The target is a pectinesterase inhibitor domain-containing protein from Mesangiospermae.

Target sequence: MKGLKKKESQVVKDCLDNMGDSVDQLSKSILELGNMRNGNSASFLWHMSNVQTWVSAALTDESTCVDGFADHALDGKVKAAIRGRVVYVAQVTSNALALVNNFATRRN

Starting nanobody, numbered sequentially like the target: EVQLQASGGGLVQAGGSLRLSCAASGSTSNIFVWAWYRQSPGKERELVAKSAYDTTLYADSVKGRFTISNDAAKNTVDLQMNSLKPEDTAVYYCNAQLRYRRGGRSEIDDVWGQGTQVTVSS

Backbone model:
């Protein structure tokens, strides 16, 4: 096997690990949103800041996965199949974070 | 280890402006969230502003007057404080949240800077 194939396999494995952590962080944010009280609670800003933290960690994981494919030597069908999907997920996650932050500011 | 050093506090008249700065040193590559908190005498420490990824969150009492910004190249976070009021008098603390991977999952640690006094006179 060529060294490039080994590198490609490791990048895919690293991306799977990052996406797994992303799911874990997003799950924590969903639980926090479920525990929230109305916007007049002193704890509301604290809960929203926790959601911001965990969604940001998820975005970082998704971005790290995308960045792992930056090497032009990895261009090919595997990179094309994975990178585009993760970029899309990161865009949706980023939009969700913006909406969460807008919600926090209006409710507070 | 990461260490935070806050600066920029001082005495200012109501209506004035100050810019606080917080510089991180050490193993700073794991910092992913920046925040400013403040504590007035006899009160609990409260969140003032938080910057995570490309979004920000502000306490209602400072919206439109304070702006958090960070410079990744310098590993700094600033708090621009405009239209200051006596109620803004407090010790201001910068906070960084660091993300480490253990067993494939994230652990998030807080690091706190020493406070810098802001005093707003009427």
């Amino acid at each position: 096997m060529k060294g490039l194939k080994k590198k490609e396999s490791q990048v895919v494995k690293d991306c799977l690990d990052n996406m797994g952590d992303s799911v874990d962080q997003l799950s924590k944010s969903i639980l926090e949103l479920g525990n929230m009280r109305n916007g007049n609670s002193a704890s509301f800003l604290w809960h929203m800041s926790n959601v911001q933290t965990w969604v940001s960690a998820a975005l970082t994981d998704e971005s790290t996965c995308v960045d792992g494919f930056a090497d032009h030597a990895l261009d090919g069908k595997v990179k094309a199949a994975i990178r585009g999907r993760v970029v899309y997920v990161a865009q949706v996650t980023s939009n969700a974070l913006a909406l969460v932050n807008n919600f926090a500011t209006r409710r507070n | 280890e990461v260490q935070l050093q806050a600066s920029g506090g001082g005495l200012v008249q109501a209506g004035g402006s100050l810019r606080l700065s917080c510089a991180a040193s050490g193993s700073t590559s794991n910092i992913f969230v920046w925040a400013w908190y403040r504590q007035s005498p006899g009160k609990e420490r409260e969140l003032v502003a938080k910057s995570a990824y490309d979004t920000t969150l502000y306490a209602d009492s400072v919206k439109g007057r304070f702006t958090i910004s960070n410079d990744a190249a310098k590993n700094t976070v600033d708090l621009q404080m405009n239209s200051l009021k006596p109620e803004d008098t407090a010790v201001y603390y910068c906070n960084a949240q660091l993300r480490y991977r253990r067993g494939g999952r994230s652990e998030i640690d807080d690091v706190w800077g020493q406070g810098t006094q802001v005093t707003v006179s009427s």

Every structure and binding outcome here is a computed prediction, and none has been measured.

Are S106R and E107V, made together in the binder's CDR3, favourable for binding?

Result: No, they are predicted to be unfavourable. Ser106 hydrogen-bonds to the target's Asp21 through both side chain and backbone, while Glu107 has no lasting contact. The variant cannot be placed reliably on the target, and the effects of the two mutations cannot be separated. The starting design remains the baseline.

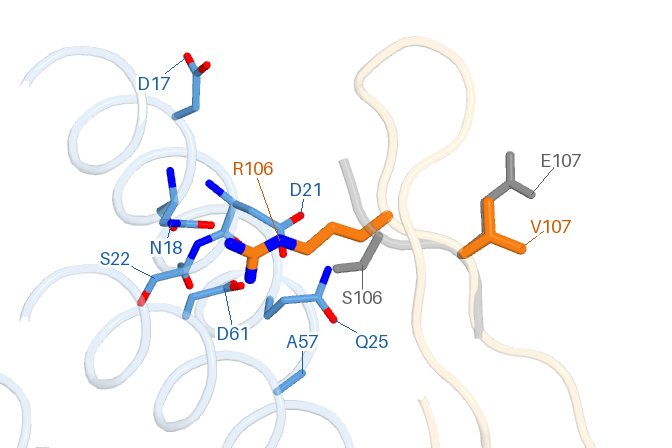
S106R and E107V overlaid on the earlier pose near the target's Asp21, Gln25 and Asp61, with old side chains gray, new ones orange and target residues blue. Each close-up shows one of several predicted models, with close polar atoms joined by dashes; the text counts only contacts that most of the models share.

With A59V in CDR2, is binding tightened or loosened?

Result: Seemingly neither, in the model. The binder's Ala59 only grazes the target's Leu45, and the larger valine rests against it. This extra hydrophobic contact appears to add little, so the mutation is not kept.

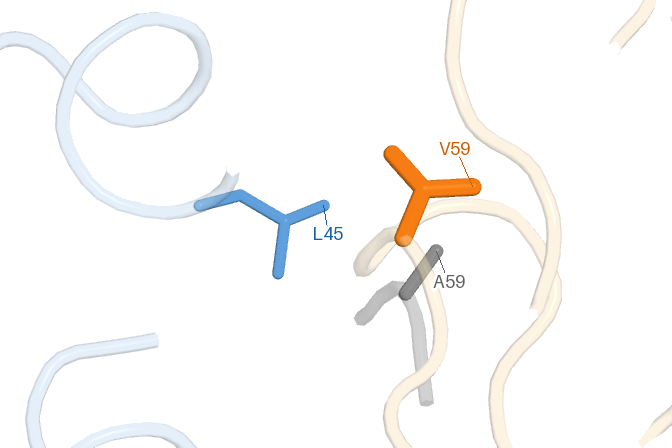
A59V beside the target's Leu45.

Relative to the baseline, would R99P in CDR3 raise or lower binding?

Result: It is expected to lower it. Arg99 forms salt bridges with the target's Asp21 and Asp61 and lies against Ala57. With proline, no dependable pose emerges. Proline removes those charge pairs and also restricts the backbone, which may distort the loop. The baseline stands.

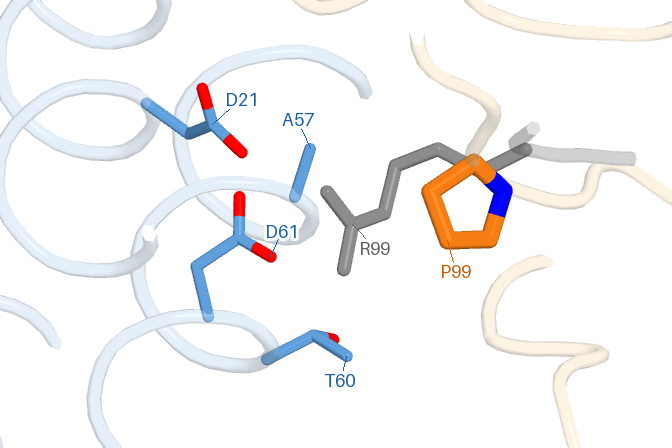
R99P with the target's Asp21, Ala57, Thr60 and Asp61.

What does R105V, also in CDR3, do to target engagement?

Result: Weaker engagement is predicted, and the mutation is dropped. Arg105 leans on the target's Asp24, whereas the valine variant has no well-defined binding position. Valine branches close to the backbone and may suit this loop less well than a long, flexible side chain.

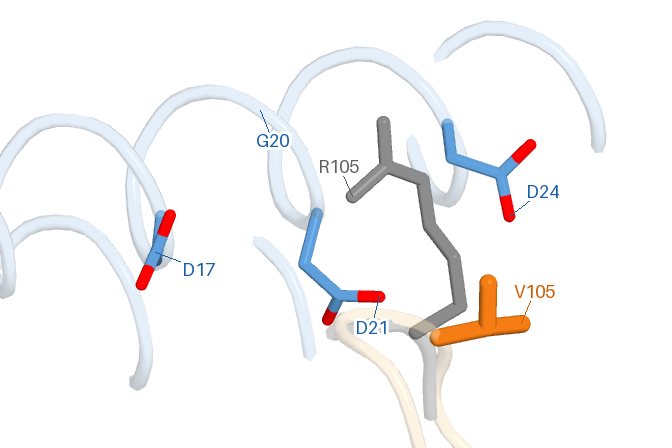
R105V near the target's Asp17, Asp21 and Asp24.

Is S106V a favourable change for binding the target?

Result: No, it is computed to be unfavourable. Valine lacks the hydroxyl that the binder's Ser106 offers to the target's Asp21, and the model finds no convincing pose. A purely nonpolar group is probably a poor neighbour for that carboxylate. Serine stays.

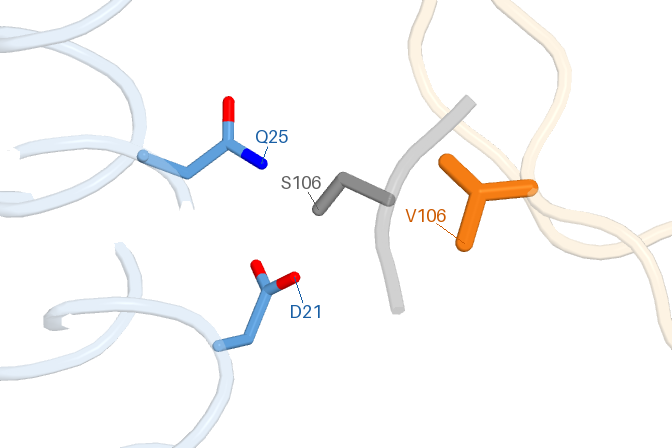
S106V overlaid on the earlier pose, with the target's Asp21 and Gln25.

Does S106I tighten or loosen the binder's hold?

Result: It loosens it, going by the prediction. Isoleucine also gives up the side-chain hydrogen bond to the target's Asp21, and the placement is again uncertain. Extra hydrophobic bulk seems no substitute for a polar group here, and the baseline is unchanged.

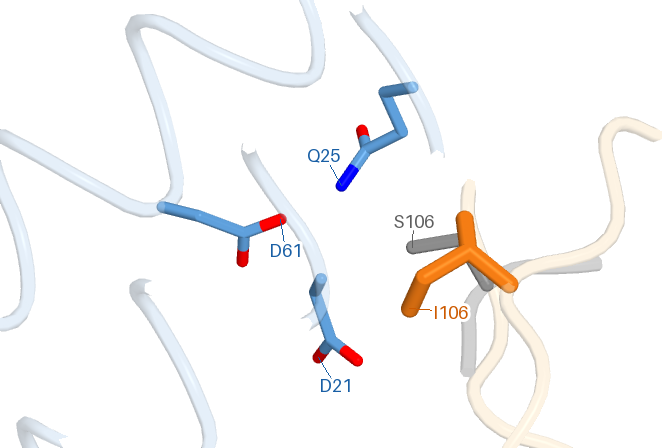
S106I with the target's Asp21, Gln25 and Asp61.

Would F32R, in CDR1, be expected to raise or lower binding?

Result: Lower it, most likely, according to the model. The ring of the binder's Phe32 sits on the target's Thr53 and Ala57, while the arginine variant yields no trustworthy complex. These small, uncharged residues plausibly suit a flat ring better than a flexible, charged chain. Phe32 is retained.

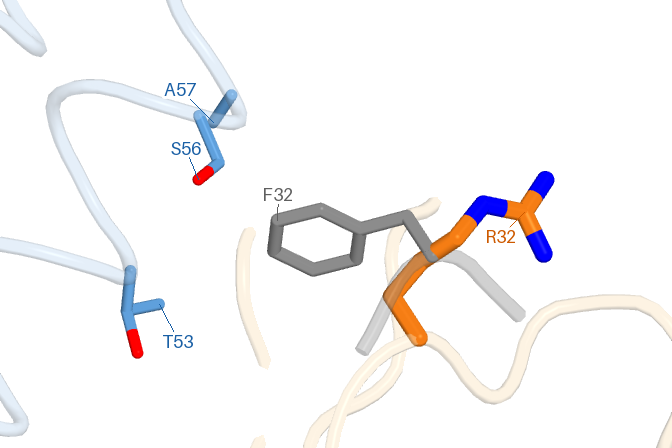
F32R with the target's Thr53, Ser56 and Ala57.

What follows for target engagement when R99I and S106R are combined in CDR3?

Result: Stronger engagement is predicted, and this variant becomes the baseline. Ile99 gives up arginine's salt bridges to the target's Asp21 and Asp61 and nestles against Ala57 and Thr60. Arg106 trades serine's hydrogen bonds for packing against the target's Asp21 and Gln25.

Elsewhere, the binder's Tyr53 gains hydrogen bonds to Thr60, and the backbone of its Thr56 bonds to Asn101. The binder also loses contacts: Phe32 with Thr53, Lys63 with the Thr105 backbone, and Arg101 its packing on Asp21. Neither mutation can be credited alone. Since S106R also appeared in the first variant, its value may depend on its neighbours; perhaps removing Arg99 makes room for another arginine near the acidic patch.

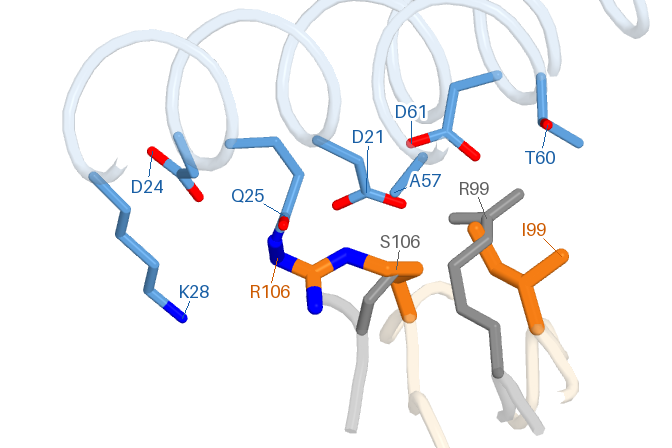
R99I and S106R with the target's Asp21, Gln25, Ala57, Thr60 and Asp61.

Does Y53V, in CDR2, favour binding?

Result: No, the prediction is unfavourable. The binder's Tyr53 covers the target's Ser56, Leu59 and Leu97 and hydrogen-bonds to the side chain and backbone of Thr60. Valine has neither that reach nor a hydroxyl, which may explain why the variant finds no reliable pose. Tyrosine stays.

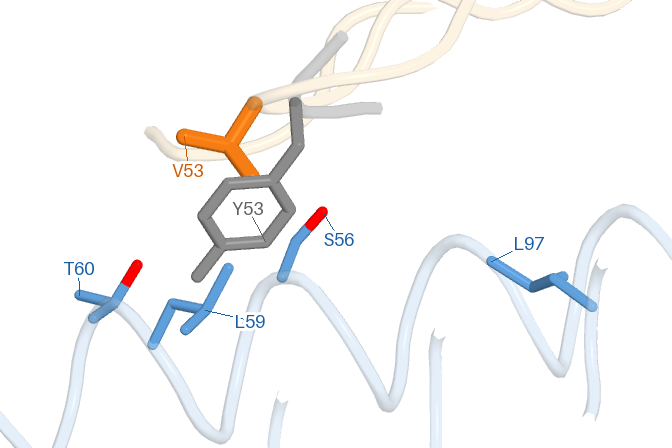
Y53V with the target's Ser56, Leu59, Thr60 and Leu97.

With Q97T and R106H together in CDR3, is binding tightened or loosened?

Result: Greatly loosened, as modelled. In the baseline, Gln97 hydrogen-bonds to the target's Thr53, and Arg106 lies along Asp21 and Gln25. Both replacements are shorter and might not reach those partners, but the pose is too uncertain to tell, and either could be responsible. Neither is kept.

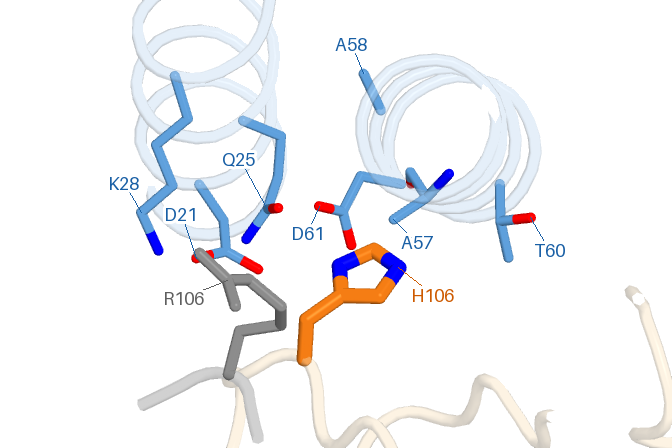
R106H with the target's Asp21, Gln25 and Asp61.

Would D54R in CDR2, paired with R106G in CDR3, raise or lower binding?

Result: They are expected to lower it sharply. The binder's Asp54 has no consistent contact with the target, while glycine at 106 removes the side chain that meets Asp21 and Gln25. No credible complex emerges. Lost packing is a plausible cause, though the charge reversal at 54 may contribute. Both are discarded.

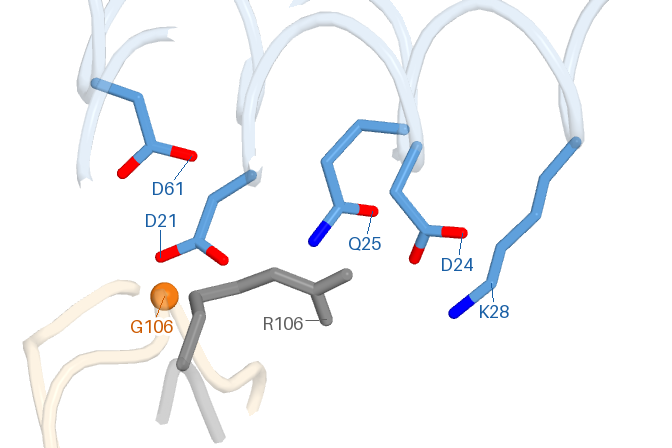
R106G with the target's Asp21, Asp24, Gln25 and Asp61.

How does R106P alone affect target engagement?

Result: Much weaker engagement is predicted, with no settled pose. Proline cannot reproduce arginine's reach toward the target's Asp21 and Gln25, carries no charge and stiffens the backbone. This single mutation suggests that position 106 matters in its own right, and the baseline keeps Arg106.

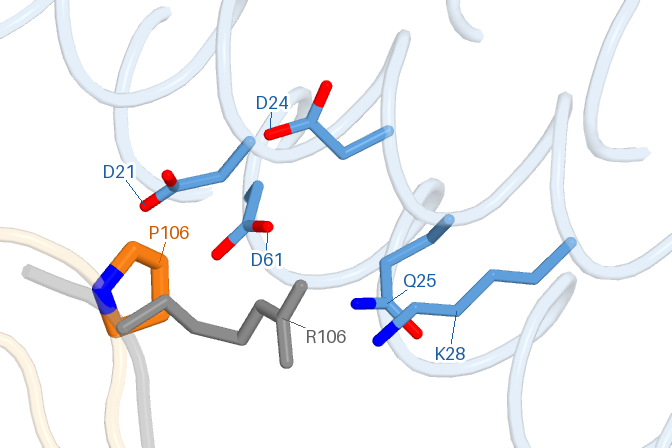
R106P overlaid on the earlier pose, with the target's Asp21, Gln25 and Asp61.

Is E107V, now on its own, a favourable change?

Result: Yes, it is predicted to be favourable and joins the baseline. Neither glutamate nor valine holds a steady contact with the target. Nearby, however, the binder's Arg101 gains a hydrogen bond to the Asp17 backbone, and Arg106 gains a salt bridge to Asp21. Removing a negative charge may free these arginines to engage the acidic surface. The same pair, Arg106 and Val107, fared worse alongside Arg99, so context evidently counts.

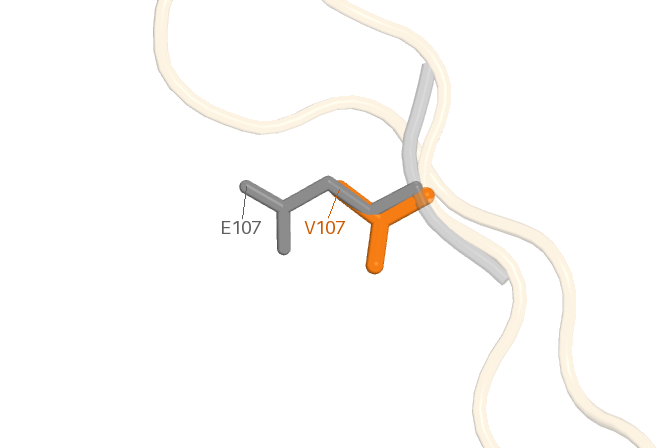
E107V, with no target residue close enough to be drawn.

Does F32L in CDR1 tighten or loosen binding?

Result: The model has it loosened considerably. The binder's Phe32 rests on the target's Ser56 and Ala57, whereas leucine contacts Thr60 instead. The binder's Ile99, Arg101 and Ile108 pick up packing on Ser56, Asn18 and Thr53 respectively, but Arg101 lets go of Asp17 and Lys63 leaves Asn108. Hydrophobicity alone appears insufficient, and the ring's broad shape probably helps seat the binder. Phe32 remains.

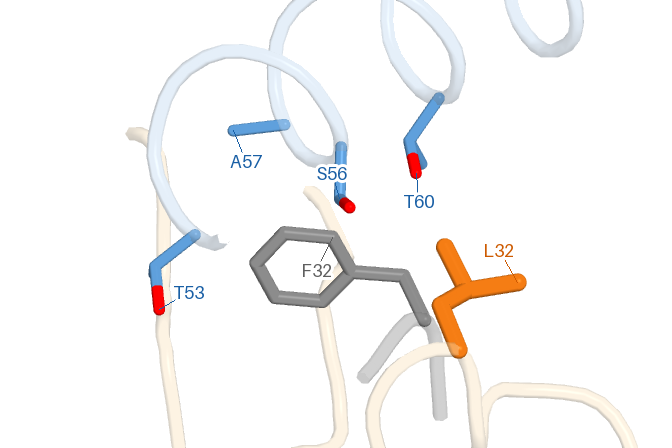
F32L with the target's Thr53, Ser56, Ala57 and Thr60.

Relative to the baseline, would R101N and R106N in CDR3 raise or lower binding?

Result: A steep drop is expected, so both arginines stay. Arg101 now hydrogen-bonds to the target's Asn18 and the Asp17 backbone and forms a salt bridge with Asp21. Arg106 bonds to Asn18 and pairs with Asp21 and Asp61. Asparagine is polar but short and neutral, and the variant cannot be positioned with confidence. Lost charge pairing is a likely reason, although each mutation's share is unknown.

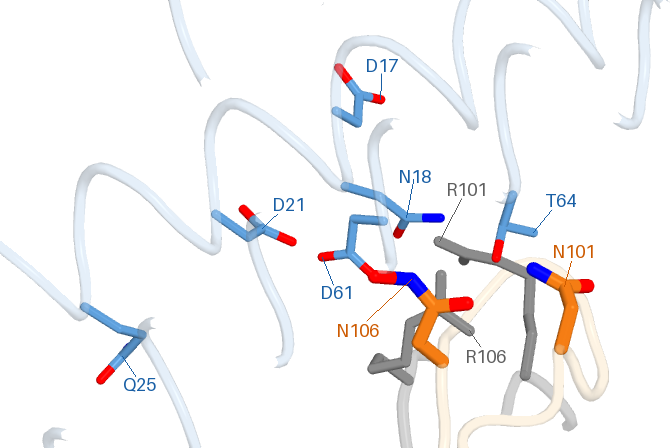
R101N and R106N with the target's Asp17, Asn18, Asp21 and Asp61.

What is the consequence of R105M for target engagement?

Result: Stronger engagement is predicted, and the mutation is carried forward. In this baseline Arg105 has no persistent target contact, and methionine makes none either. The binder even loses Thr55's backbone hydrogen bond to Gln52 and Lys63's packing on Asn108, so the contacts do not explain the gain. Unlike the valine tried on the starting design, methionine keeps a long, unbranched chain.

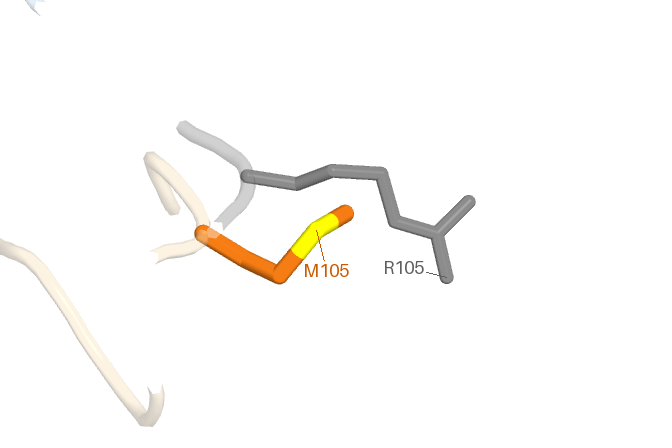
R105M, with no target residue near enough to appear.

Is I99H in CDR3 favourable for binding the target?

Result: Yes, the computed effect is favourable, and His99 enters the baseline. Isoleucine only packs against the target's Ala57 and Thr60. Histidine still packs on Ala57 and adds hydrogen bonds to Asp21, Thr60 and the Ala57 backbone, although the binder's Arg101 loses its salt bridge to Asp21. A compact ring that can both pack and hydrogen-bond seems well matched to this partly polar site.

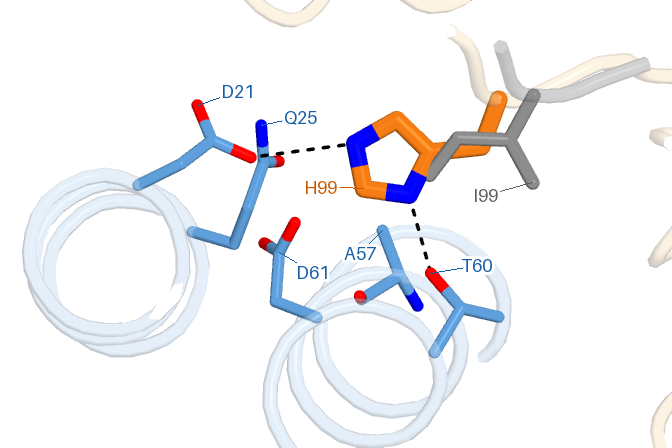
I99H with the target's Asp21, Ala57, Thr60 and Asp61.

With T55V in CDR2, is binding tightened or loosened?

Result: Loosened, by the look of the prediction. The binder's Thr55 hydrogen-bonds to the target's Gln52 and touches Leu97 and Asn101. Valine keeps that packing, adds Ala98 and bonds to Gln52 through its backbone instead. Because the two side chains are similar in shape, the missing hydroxyl is the likely cost. Threonine stays.

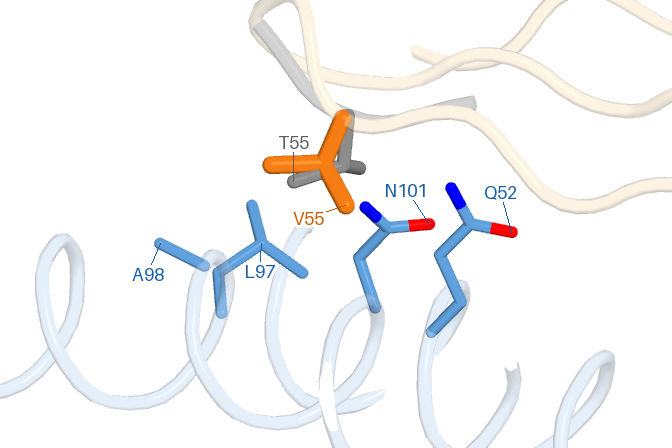
T55V with the target's Gln52, Leu97, Ala98 and Asn101.

The best design overall carries R99H, R105M, S106R and E107V, all in CDR3. It has a confidently modelled interface and is predicted to bind far better than the starting nanobody.

Final sequence: EVQLQASGGGLVQAGGSLRLSCAASGSTSNIFVWAWYRQSPGKERELVAKSAYDTTLYADSVKGRFTISNDAAKNTVDLQMNSLKPEDTAVYYCNAQLHYRRGGMRVIDDVWGQGTQVTVSS

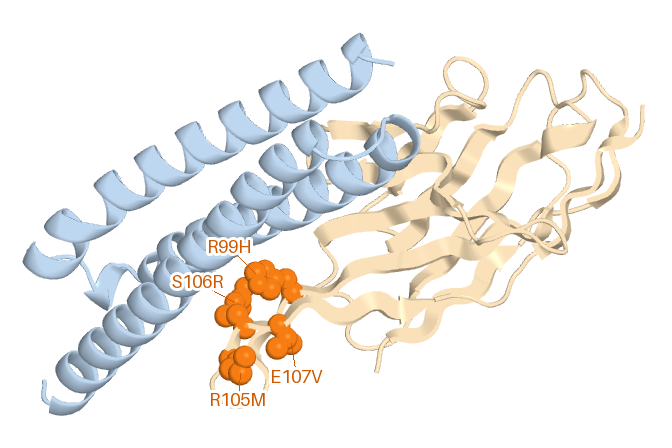
The whole final complex, with the target pale blue, the binder pale orange and side chains that differ from the start shown as orange spheres.

For this helical target, the predictions favour aromatic rings at binder positions 32 and 53: Phe32 over the target's Thr53, Ser56, Ala57 and Thr60, and Tyr53 against Leu59 and Leu97 while bonding to Thr60. They also favour a small hydroxyl side chain at binder position 55, facing Gln52. The binder's Lys50 and Gln97 supply hydrogen bonds to the target's Thr53, though neither was varied alone.

Around the target's Asn18, Asp21 and Asp61, the favoured arrangement is histidine at binder position 99 with arginines at 101 and 106, supported by uncharged Met105 and Val107. Positive charge appears to help only where it is well placed. The predictions disfavour proline at 99 or 106, branched nonpolar residues at 106, valine at 53, 55 or 105, and replacing the ring at 32 with leucine or arginine.